Substitutions in a minibinder against carbonic anhydrase 3

The target is carbonic anhydrase 3, with the sequence: MAKEWGYASHNGPEHWHELYPIAKGDNQSPIELHTKDIRHDPSLQPWSVSYDPGSAKTILNNGKTCRVVFDDTFDRSMLRGGPLSGPYRLRQFHLHWGSSDDHGSEHTVDGVKYAAELHLVHWNPKYNTFGEALKQPDGIAVVGIFLKIGREKGEFQILLDALDKIKTKGKEAPFNHFDPSCLFPACRDYWTYHGSFTTPPCEECIVWLLLKEPMTVSSDQMAKLRSLFASAENEPPVPLVGNWRPPQPIKGRVVRASFK

The starting binder is: FDEAFLKFFSKEEQMEILEKLLGRLEERLKEVRDEQVELEYEEGDAPGANERKYKREMRRLQREERRLRRQIRRVKELIRELQ

Predicted structure:
Amino acid sequence: MAKEWGYASHNGPEHWHELYPIAKGDNQSPIELHTKDIRHDPSLQPWSVSYDPGSAKTILNNGKTCRVVFDDTFDRSMLRGGPLSGPYRLRQFHLHWGSSDDHGSEHTVDGVKYAAELHLVHWNPKYNTFGEALKQPDGIAVVGIFLKIGREKGEFQILLDALDKIKTKGKEAPFNHFDPSCLFPACRDYWTYHGSFTTPPCEECIVWLLLKEPMTVSSDQMAKLRSLFASAENEPPVPLVGNWRPPQPIKGRVVRASFK
Amino acid sequence: FDEAFLKFFSKEEQMEILEKLLGRLEERLKEVRDEQVELEYEEGDAPGANERKYKREMRRLQREERRLRRQIRRVKELIRELQ
């Protein structure tokens, strides 16, 4: 039987290279950010988004994360600016979280682990399809948002309320009329570097924009994410928790800051 | 490919045969890798559809990848021995 990747001890991040050799590549994500080593780059532009709430389609549990999928068949929801040379089209967002509030993020900042990390995945339509974009070093742009414990986030609760319909692996439900820009913190400061998807196939096609300011959510909101199952409905229950990859070697890459 | 037949060719002919074979194997490996990547993302965006097909196709592709990597390694070794 071929092994499937996951987050258990037998198929977790330390085993991914057995199926996906690029997992040991030179441009892997996530990384630990050491702020003393990050260079301010004054040529970096502000980033901006223009998202159509009507482009949201589906929320799903794929056994690895919860994901919201958007209509990306034309330019409805776009990311522009920052380190990017052109517009990128929103395809989906998803989350990574821990088994408790003291870990769960994939990127870390000066040793700090956040409770979760949200990824908004965009692709470069100059490459015509998402599949072609995956083959390019500038094919994908991901906006990463850290989640820390504090005051609840009302807009995040809209997502969490939908989880009741996707408790188990393989479930999906309509999820319409959602603008994920409502989740962005007020501060537009970011770090940027070249990396990879943080799950198999681990393709090294991503320009990362990591927002400096976290989004604040409550501990009760985090508990709702942990109520999902990685198992299917008629399987023995396995909680969907701890779905984060630890930091990978930076291997001489330079992280740039949009700010001083 | 049966490497025992290489001995019936000149060193120059053996190198040409091996370099052409390496090119074909590396091209096929790229195709197999691209199919795996596409299949993984399709499953990620539609997790309930065709899970049995996903597992079957991924297993097939992974076996083929392992075979191709062994063949490439052997061909590269043979090329090095001729140099």
């Amino acid at each position: 039987m071929a092994k499937e990747w996951g987050y258990a001890s037998h198929n977790g991040p330390e085993h991914w290279h057995e199926l996906y050799p690029i997992a040991k590549g030179d441009n892997q994500s996530p990384i630990e950010l050491h702020t003393k080593d990050i260079r301010h780059d004054p040529s970096l532009q502000p980033w901006s988004v223009s998202y159509d709430p009507g482009s949201a389609k589906t929320i799903l549990n794929n056994g690895k994360t919860c994901r919201v999928v958007f209509d990306d068949t034309f330019d409805r929801s776009m990311l522009r600016g920052g380190p990017l040379s052109g517009p990128y089209r929103l395809r989906q967002f998803h989350l990574h979280w821990g088994s408790s509030d003291d870990h769960g993020s994939e990127h870390t900042v000066d040793g700090v682990k956040y409770a979760a990390e949200l990824h908004l995945v965009h692709w470069n339509p100059k490459y015509n399809t998402f599949g072609e974009a995956l083959k390019q070093p500038d094919g994908i742009a991901v906006v990463g948002i850290f989640l820390k414990i504090g005051r609840e986030k009302g807009e995040f609760q809209i997502l969490l309320d939908a989880l009741d319909k996707i408790k188990t692996k393989g479930k999906e439900a309509p999820f319409n009329h959602f603008d994920p820009s409502c989740l962005f913190p007020a501060c537009r400061d970011y770090w940027t570097y070249h990396g990879s998807f943080t799950t198999p196939p681990c393709e090294e096609c991503i320009v990362w924009l990591l927002l400096k300011e976290p989004m604040t959510v409550s501990s009760d909101q985090m508990a709702k994410l942990r109520s999902l199952f990685a198992s299917a409905e008629n399987e023995p229950p396995v909680p969907l928790v701890g779905n984060w990859r630890p930091p990978q070697p930076i291997k001489g890459r330079v992280v740039r800051a949009s700010f001083k | 490919f049966d490497e025992a037949f290489l001995k019936f060719f000149s060193k120059e002919e053996q190198m040409e045969i091996l370099e052409k074979l390496l090119g074909r194997l590396e091209e096929r490996l790229k195709e197999v890798r691209d199919e795996q990547v596409e299949l993984e993302y399709e499953e990620g965006d539609a997790p309930g559809a065709n899970e049995r097909k996903y597992k079957r196709e991924m297993r097939r592709l992974q076996r083929e990848e392992r075979r191709l990597r062994r063949q490439i390694r052997r061909v590269k070794e043979l090329i090095r021995e001729l140099q």

All structures and binding outcomes here are computed predictions rather than measurements.

Round 1 is Y41G, under which predicted binding is far worse. In the binder's second helix, Y41 lies against the target's F130, L134, F197 and P201, and with glycine the model cannot place the binder reliably. Glycine leaves that nonpolar patch uncovered and tends to destabilize helices, and either effect could explain the loss. The starting design remains the incumbent, meaning the best so far.

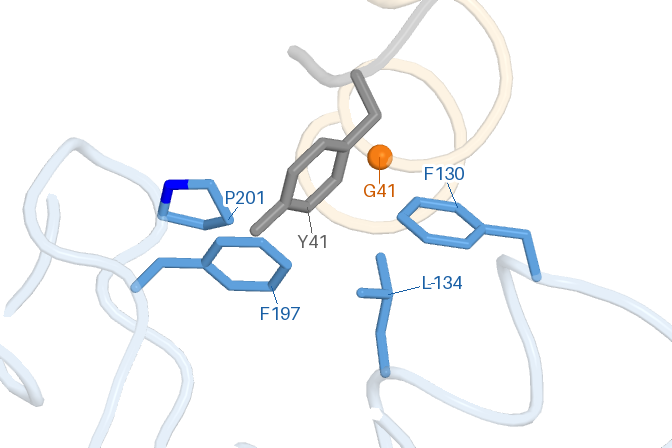
Y41G beside the target's F130, L134, F197 and P201, with the old side chain gray, the new one orange and target residues blue. Here and below, any dashes link polar atoms that lie close in one sampled model; the discussion ignores those that don't recur across predictions.

In round 2 the binder takes on R33V+V37N+Q62L, and its engagement is expected to be impaired. V37, in helix 2, rests against the target's P201 and E203, whereas R33 and Q62 only skim the target near L19. The variant has no dependable bound structure and is dropped. Polar asparagine is a plausible misfit beside a proline ring, but the three changes cannot be separated.

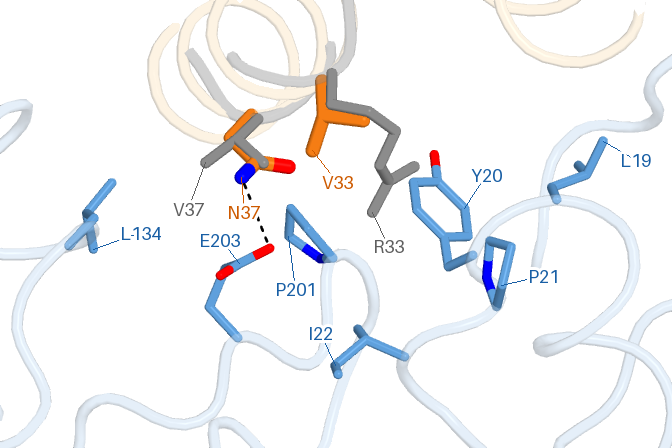
V37N and R33V near the target's L19, Y20, P21, P201 and E203.

Round 3's E38M+Y41V variant is predicted to bind more strongly than the incumbent. E38 had no lasting contact, while methionine reaches the target's G131. V41 keeps the target's F130 and P201 but gives up L134 and F197. Set beside glycine, this suggests that position 41 needs some nonpolar bulk, though not necessarily a ring. Neither substitution can take sole credit, and both are carried forward.

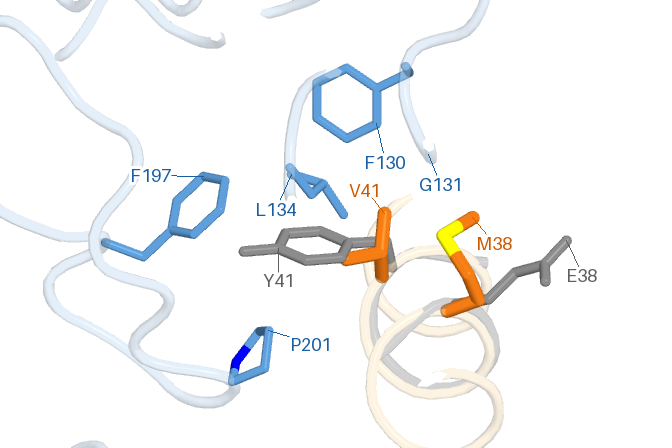
E38M and Y41V with the target's F130, G131, L134 and P201.

Round 4 brings G48K+E51D, both in helix 3, and the modelled hold is neither firmer nor looser than the incumbent's. K48 grazes the target's K169 and G170, little more than glycine did. Binder position 51 trades a faint contact with K169 for a spot near the target's like-charged E4, at no evident net cost. The pair is not kept.

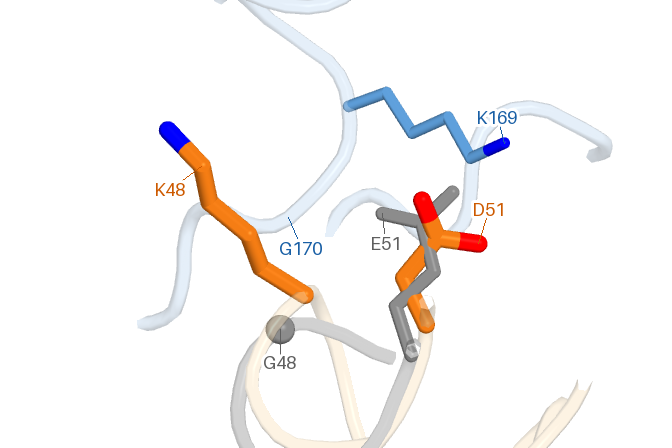
G48K and E51D near the target's K169 and G170.

Round 5 is G48L, expected to bind about as well as the incumbent. Leucine, like glycine, only brushes the target's G170, so the added bulk seems to find little to cover. Glycine stays.

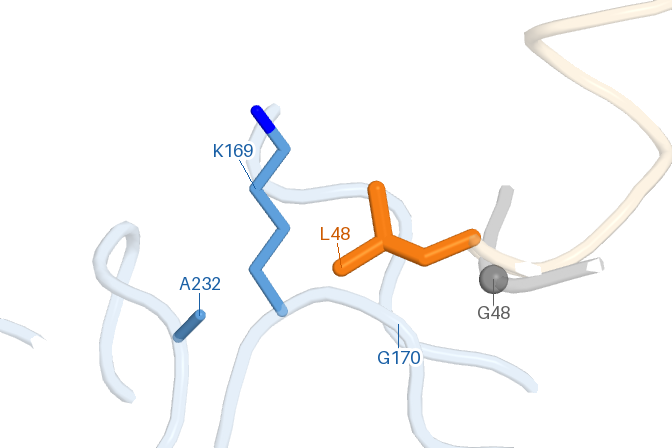
G48L near the target's K169 and G170.

Under round 6's M38E+P47A+N50D, predicted binding is essentially unaffected. Position 38 loses the target's G131 and merely approaches K135. In helix 3, A47 keeps proline's contacts with the target's L60 and G170 but loses N62. It also forms a backbone hydrogen bond with G170, something alanine's amide NH can offer and proline cannot. Position 50 stays off the interface, while binder K55 gains a salt bridge to the target's E4. Gains may offset losses, and the incumbent stands.

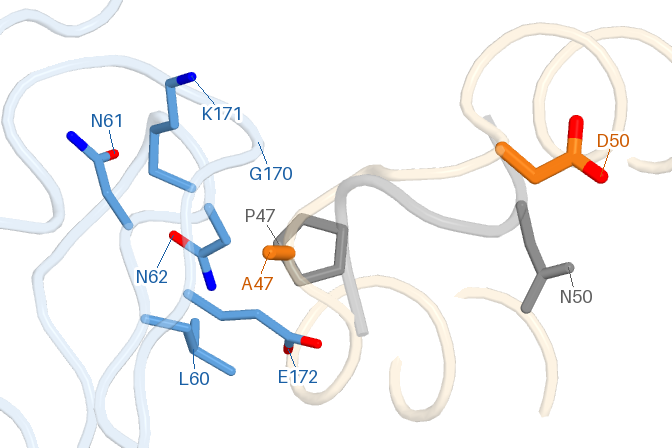
P47A and N50D with the target's L60, N62 and G170.

With V37K in round 7, engagement is expected to weaken. Lysine retains valine's contacts with the target's P201 and E203 and adds a salt bridge to E203, so the contacts alone do not explain the drop. Perhaps the ion pair fails to repay the cost of desolvating and ordering a long, charged side chain. Valine stays.

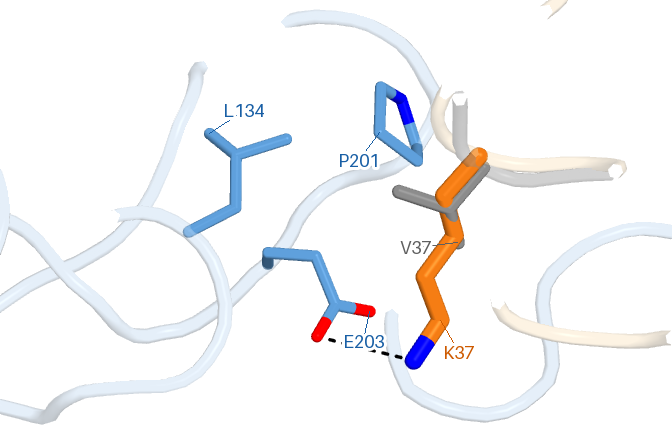
V37K beside the target's P201 and E203.

Round 8's R33S+E40F+K55L variant is predicted to bind far more weakly than the incumbent. E40, in helix 2, hydrogen-bonds to the target's W5 and Y20 and nestles against them and P201. R33 bonds to the target's L19 backbone, and K55 hardly reaches its A2. After the substitutions no convincing complex emerges, and they are discarded. Phenylalanine cannot reproduce glutamate's hydrogen bonds, making it the leading suspect, though it is not tested alone.

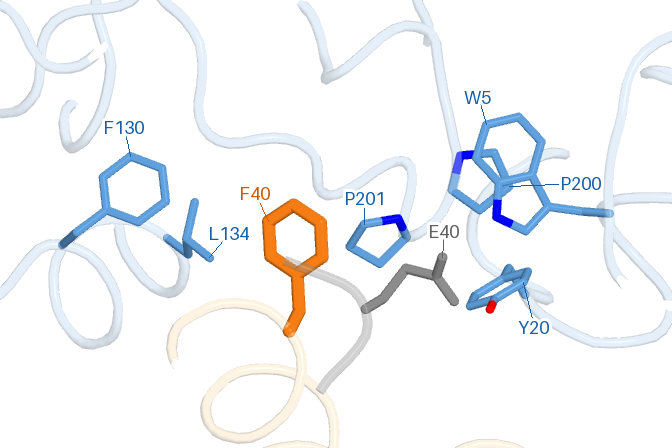
E40F among the target's W5, Y20 and P201.

Round 9 is G44Q, and the computed hold is firmer than the incumbent's. Late in helix 2, G44 makes backbone hydrogen bonds to the target's N62 and R67. Glutamine keeps the N62 bond, loses the one to R67, and extends its side chain to hydrogen-bond with the backbone of the target's P200. That new reach probably accounts for the gain, and Q44 joins the incumbent.

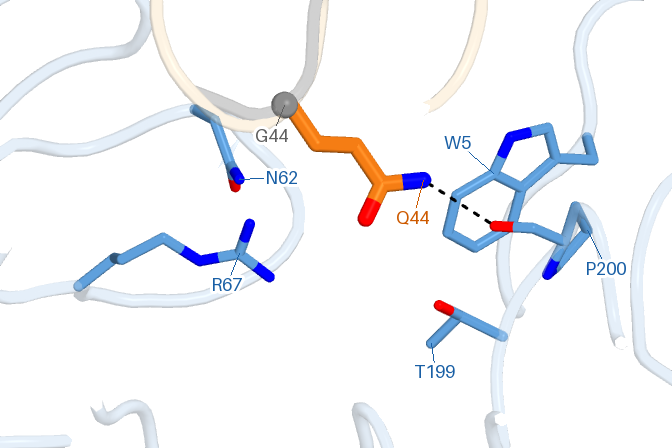
G44Q with the target's N62, R67 and P200.

Round 10 is R59F, predicted to bind on a level with the incumbent. This helix 3 arginine leans on the target's M1, and phenylalanine covers A2 as well. Chain ends are often mobile, which may be why the extra contact earns little. It is not adopted.

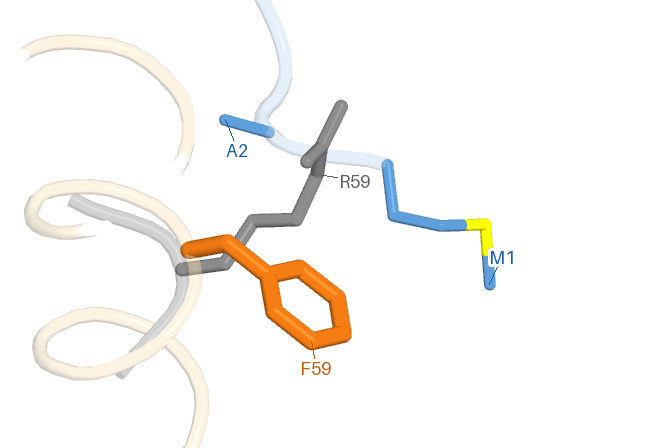
R59F beside the target's M1 and A2.

Round 11 revisits G48L, now with Q44 present, and predicted binding is unaffected. Leucine sits more fully against the target's G170 than glycine did, and binder R59 picks up the target's A2, but the incumbent is unchanged.

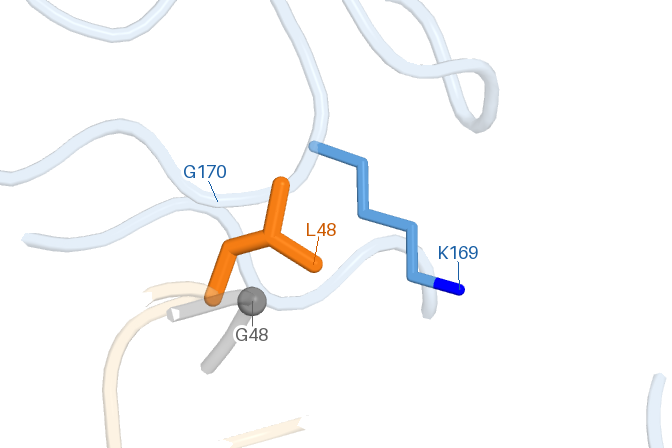
G48L with the target's K169 and G170.

If the binder takes on E19Q+G48L, as in round 12, engagement is expected to be preserved. Binder position 19 stays clear of the target either way. L48 settles against the target's K169 and G170, while binder P47 loses G170, so contact seems to be largely redistributed. Neither change is kept.

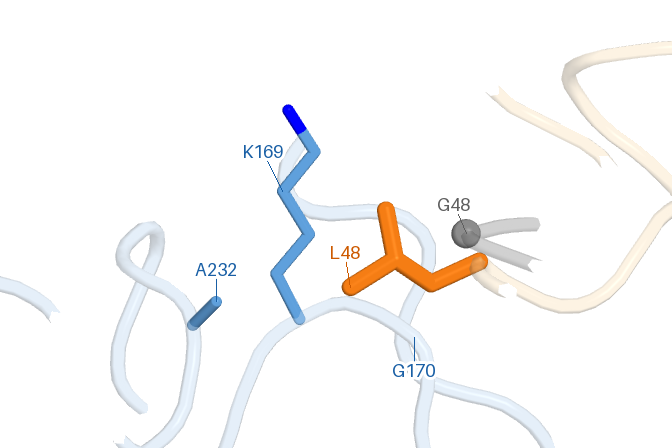
G48L against the target's K169 and G170.

Round 13's Q44D variant is predicted to bind more weakly than the incumbent. The backbone bond to the target's N62 survives, but the bond to P200 disappears. Aspartate is shorter and cannot donate a hydrogen bond to a backbone carbonyl, which supports the reading that glutamine's amide matters. Q44 stays.

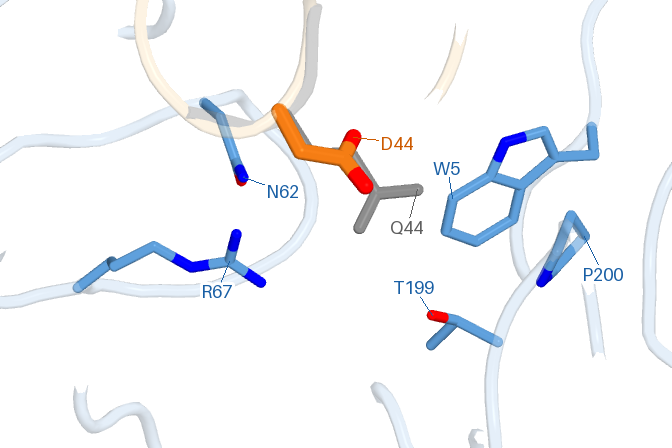
Q44D with the target's N62 and P200.

Round 14 combines R33M+P47G+G48L, and the modelled hold is no firmer or looser than the incumbent's. M33 exchanges arginine's bond to the target's L19 backbone for a light touch on L19 and P21. G47 surrenders proline's contacts with the target's L60 and N62, while L48 meets G170 and forms a backbone hydrogen bond with it. Elsewhere, binder Q62 gains a bond to the target's K3 backbone, and binder D34 loses its salt bridge to K135. The trades apparently balance, and the set is passed over.

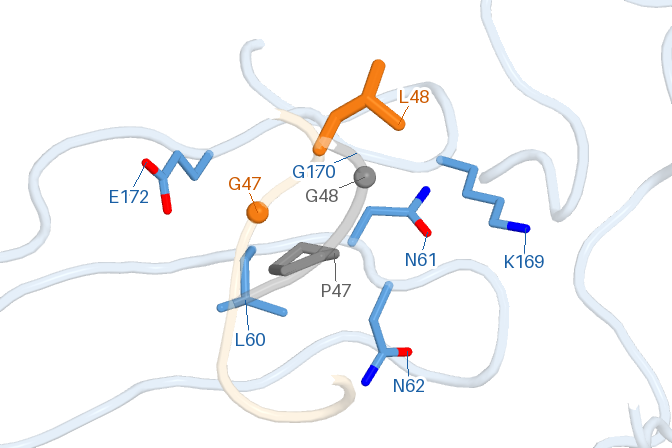
P47G and G48L near the target's L60, N62, G170 and E172.

Round 15 is R33M+G48L+R59F, predicted to bind better than the incumbent. M33 again gives up its backbone bond and skims the target's L19 and P21. L48 moves from a marginal contact with G170 to rest on the target's E172, and F59 spans M1 and A2. Binder M58 also gains the target's A2, and Q62 bonds to its K3 backbone. G48L and R59F were each neutral alone, and R33M is never isolated, so the benefit may come from several small effects together. All three are carried forward.

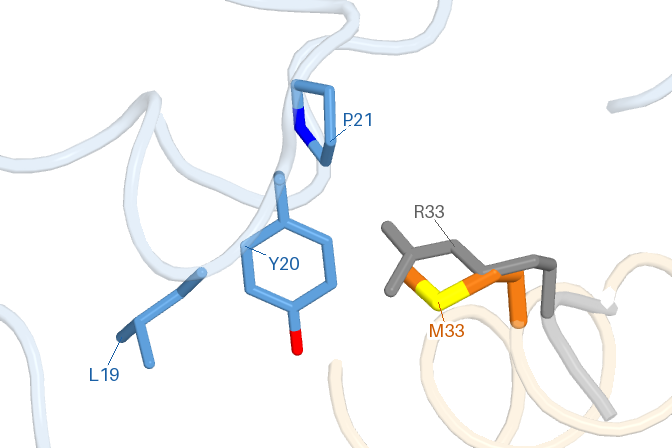
R33M near the target's L19, Y20 and P21.

Under round 16's E40H+D45T+K55S, predicted binding is far worse. The changes replace E40, with its bonds to the target's W5 and Y20, and D45, which forms salt bridges with the target's R67 and R91. K55 was only grazing the target's A2 and E4. The binder's placement becomes uncertain, and the variant is rejected. Losing the helix 2 carboxylates is the likely cause, although their separate shares are unknown.

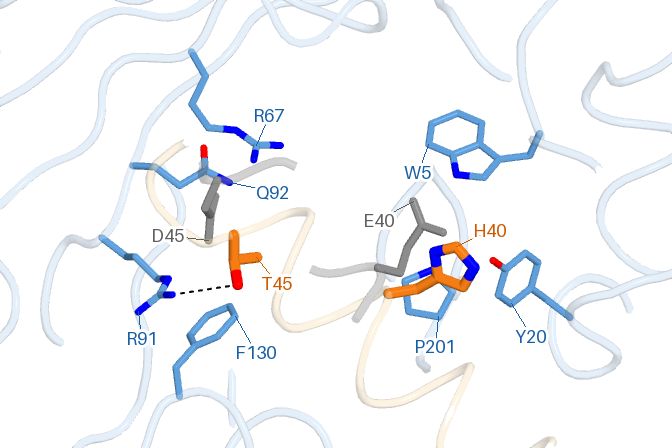
E40H and D45T with the target's W5, Y20, R67 and R91.

With M38E+Q44G+L48N in round 17, engagement is expected to be impaired. Position 38 loses the target's G131, N48 shifts from the target's E172 to G170, and G44 regains the R67 bond but loses P200. Rounds 9 and 13 point to the missing glutamine as a contributor, whereas M38E was tolerated within round 6's combination. The incumbent stays.

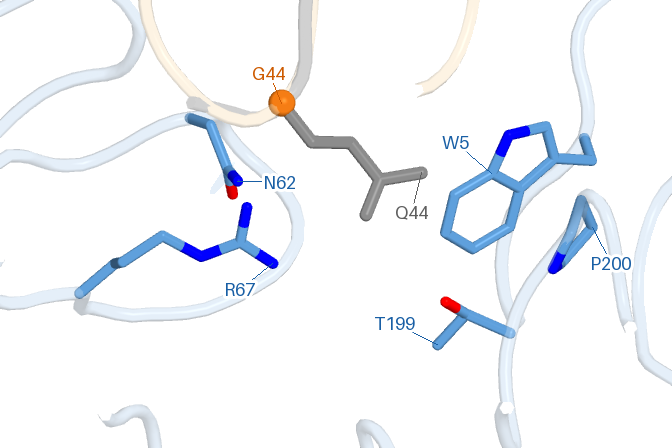
Q44G with the target's N62, R67 and P200.

The best design overall comes from round 15 and carries R33M+E38M+Y41V+G44Q+G48L+R59F. It has a confidently modelled interface and is predicted to bind far better than the start.

Its sequence is: FDEAFLKFFSKEEQMEILEKLLGRLEERLKEVMDEQVMLEVEEQDAPLANERKYKREMFRLQREERRLRRQIRRVKELIRELQ

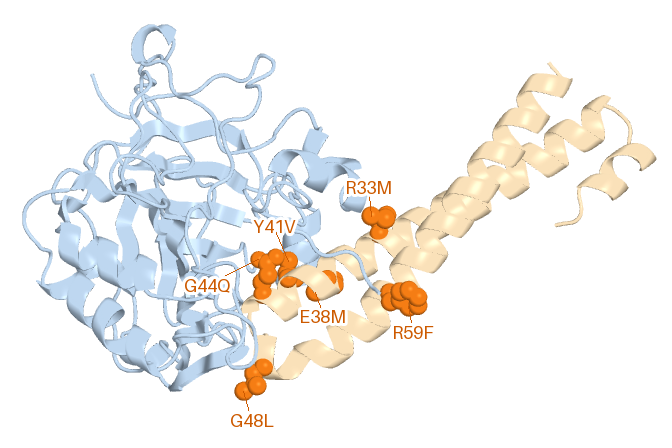
The final complex, with the target pale blue, the binder pale orange and side chains that differ from the start as orange spheres.

The predictions favor an interface carried mainly by binder helix 2. They favor a compact nonpolar residue at 37 against the target's P201, and a hydrophobic one at 41 against F130 and L134, where valine suffices alongside M38. Glutamine at 44, reaching the target's P200 backbone, has the clearest individual support. Glutamate at 40 for the target's W5 and Y20, and aspartate at 45 for R67 and R91, look worth preserving, though they were only changed in combinations.

Helix 3 appears more forgiving. Position 47, beside the target's L60, tolerated smaller residues in combinations, while L48 by the target's E172 and F59 by its N-terminus are favored as a set with M33. The predictions argue against glycine at 41, lysine at 37, aspartate or glycine at 44, and stripping the acids from 40 and 45.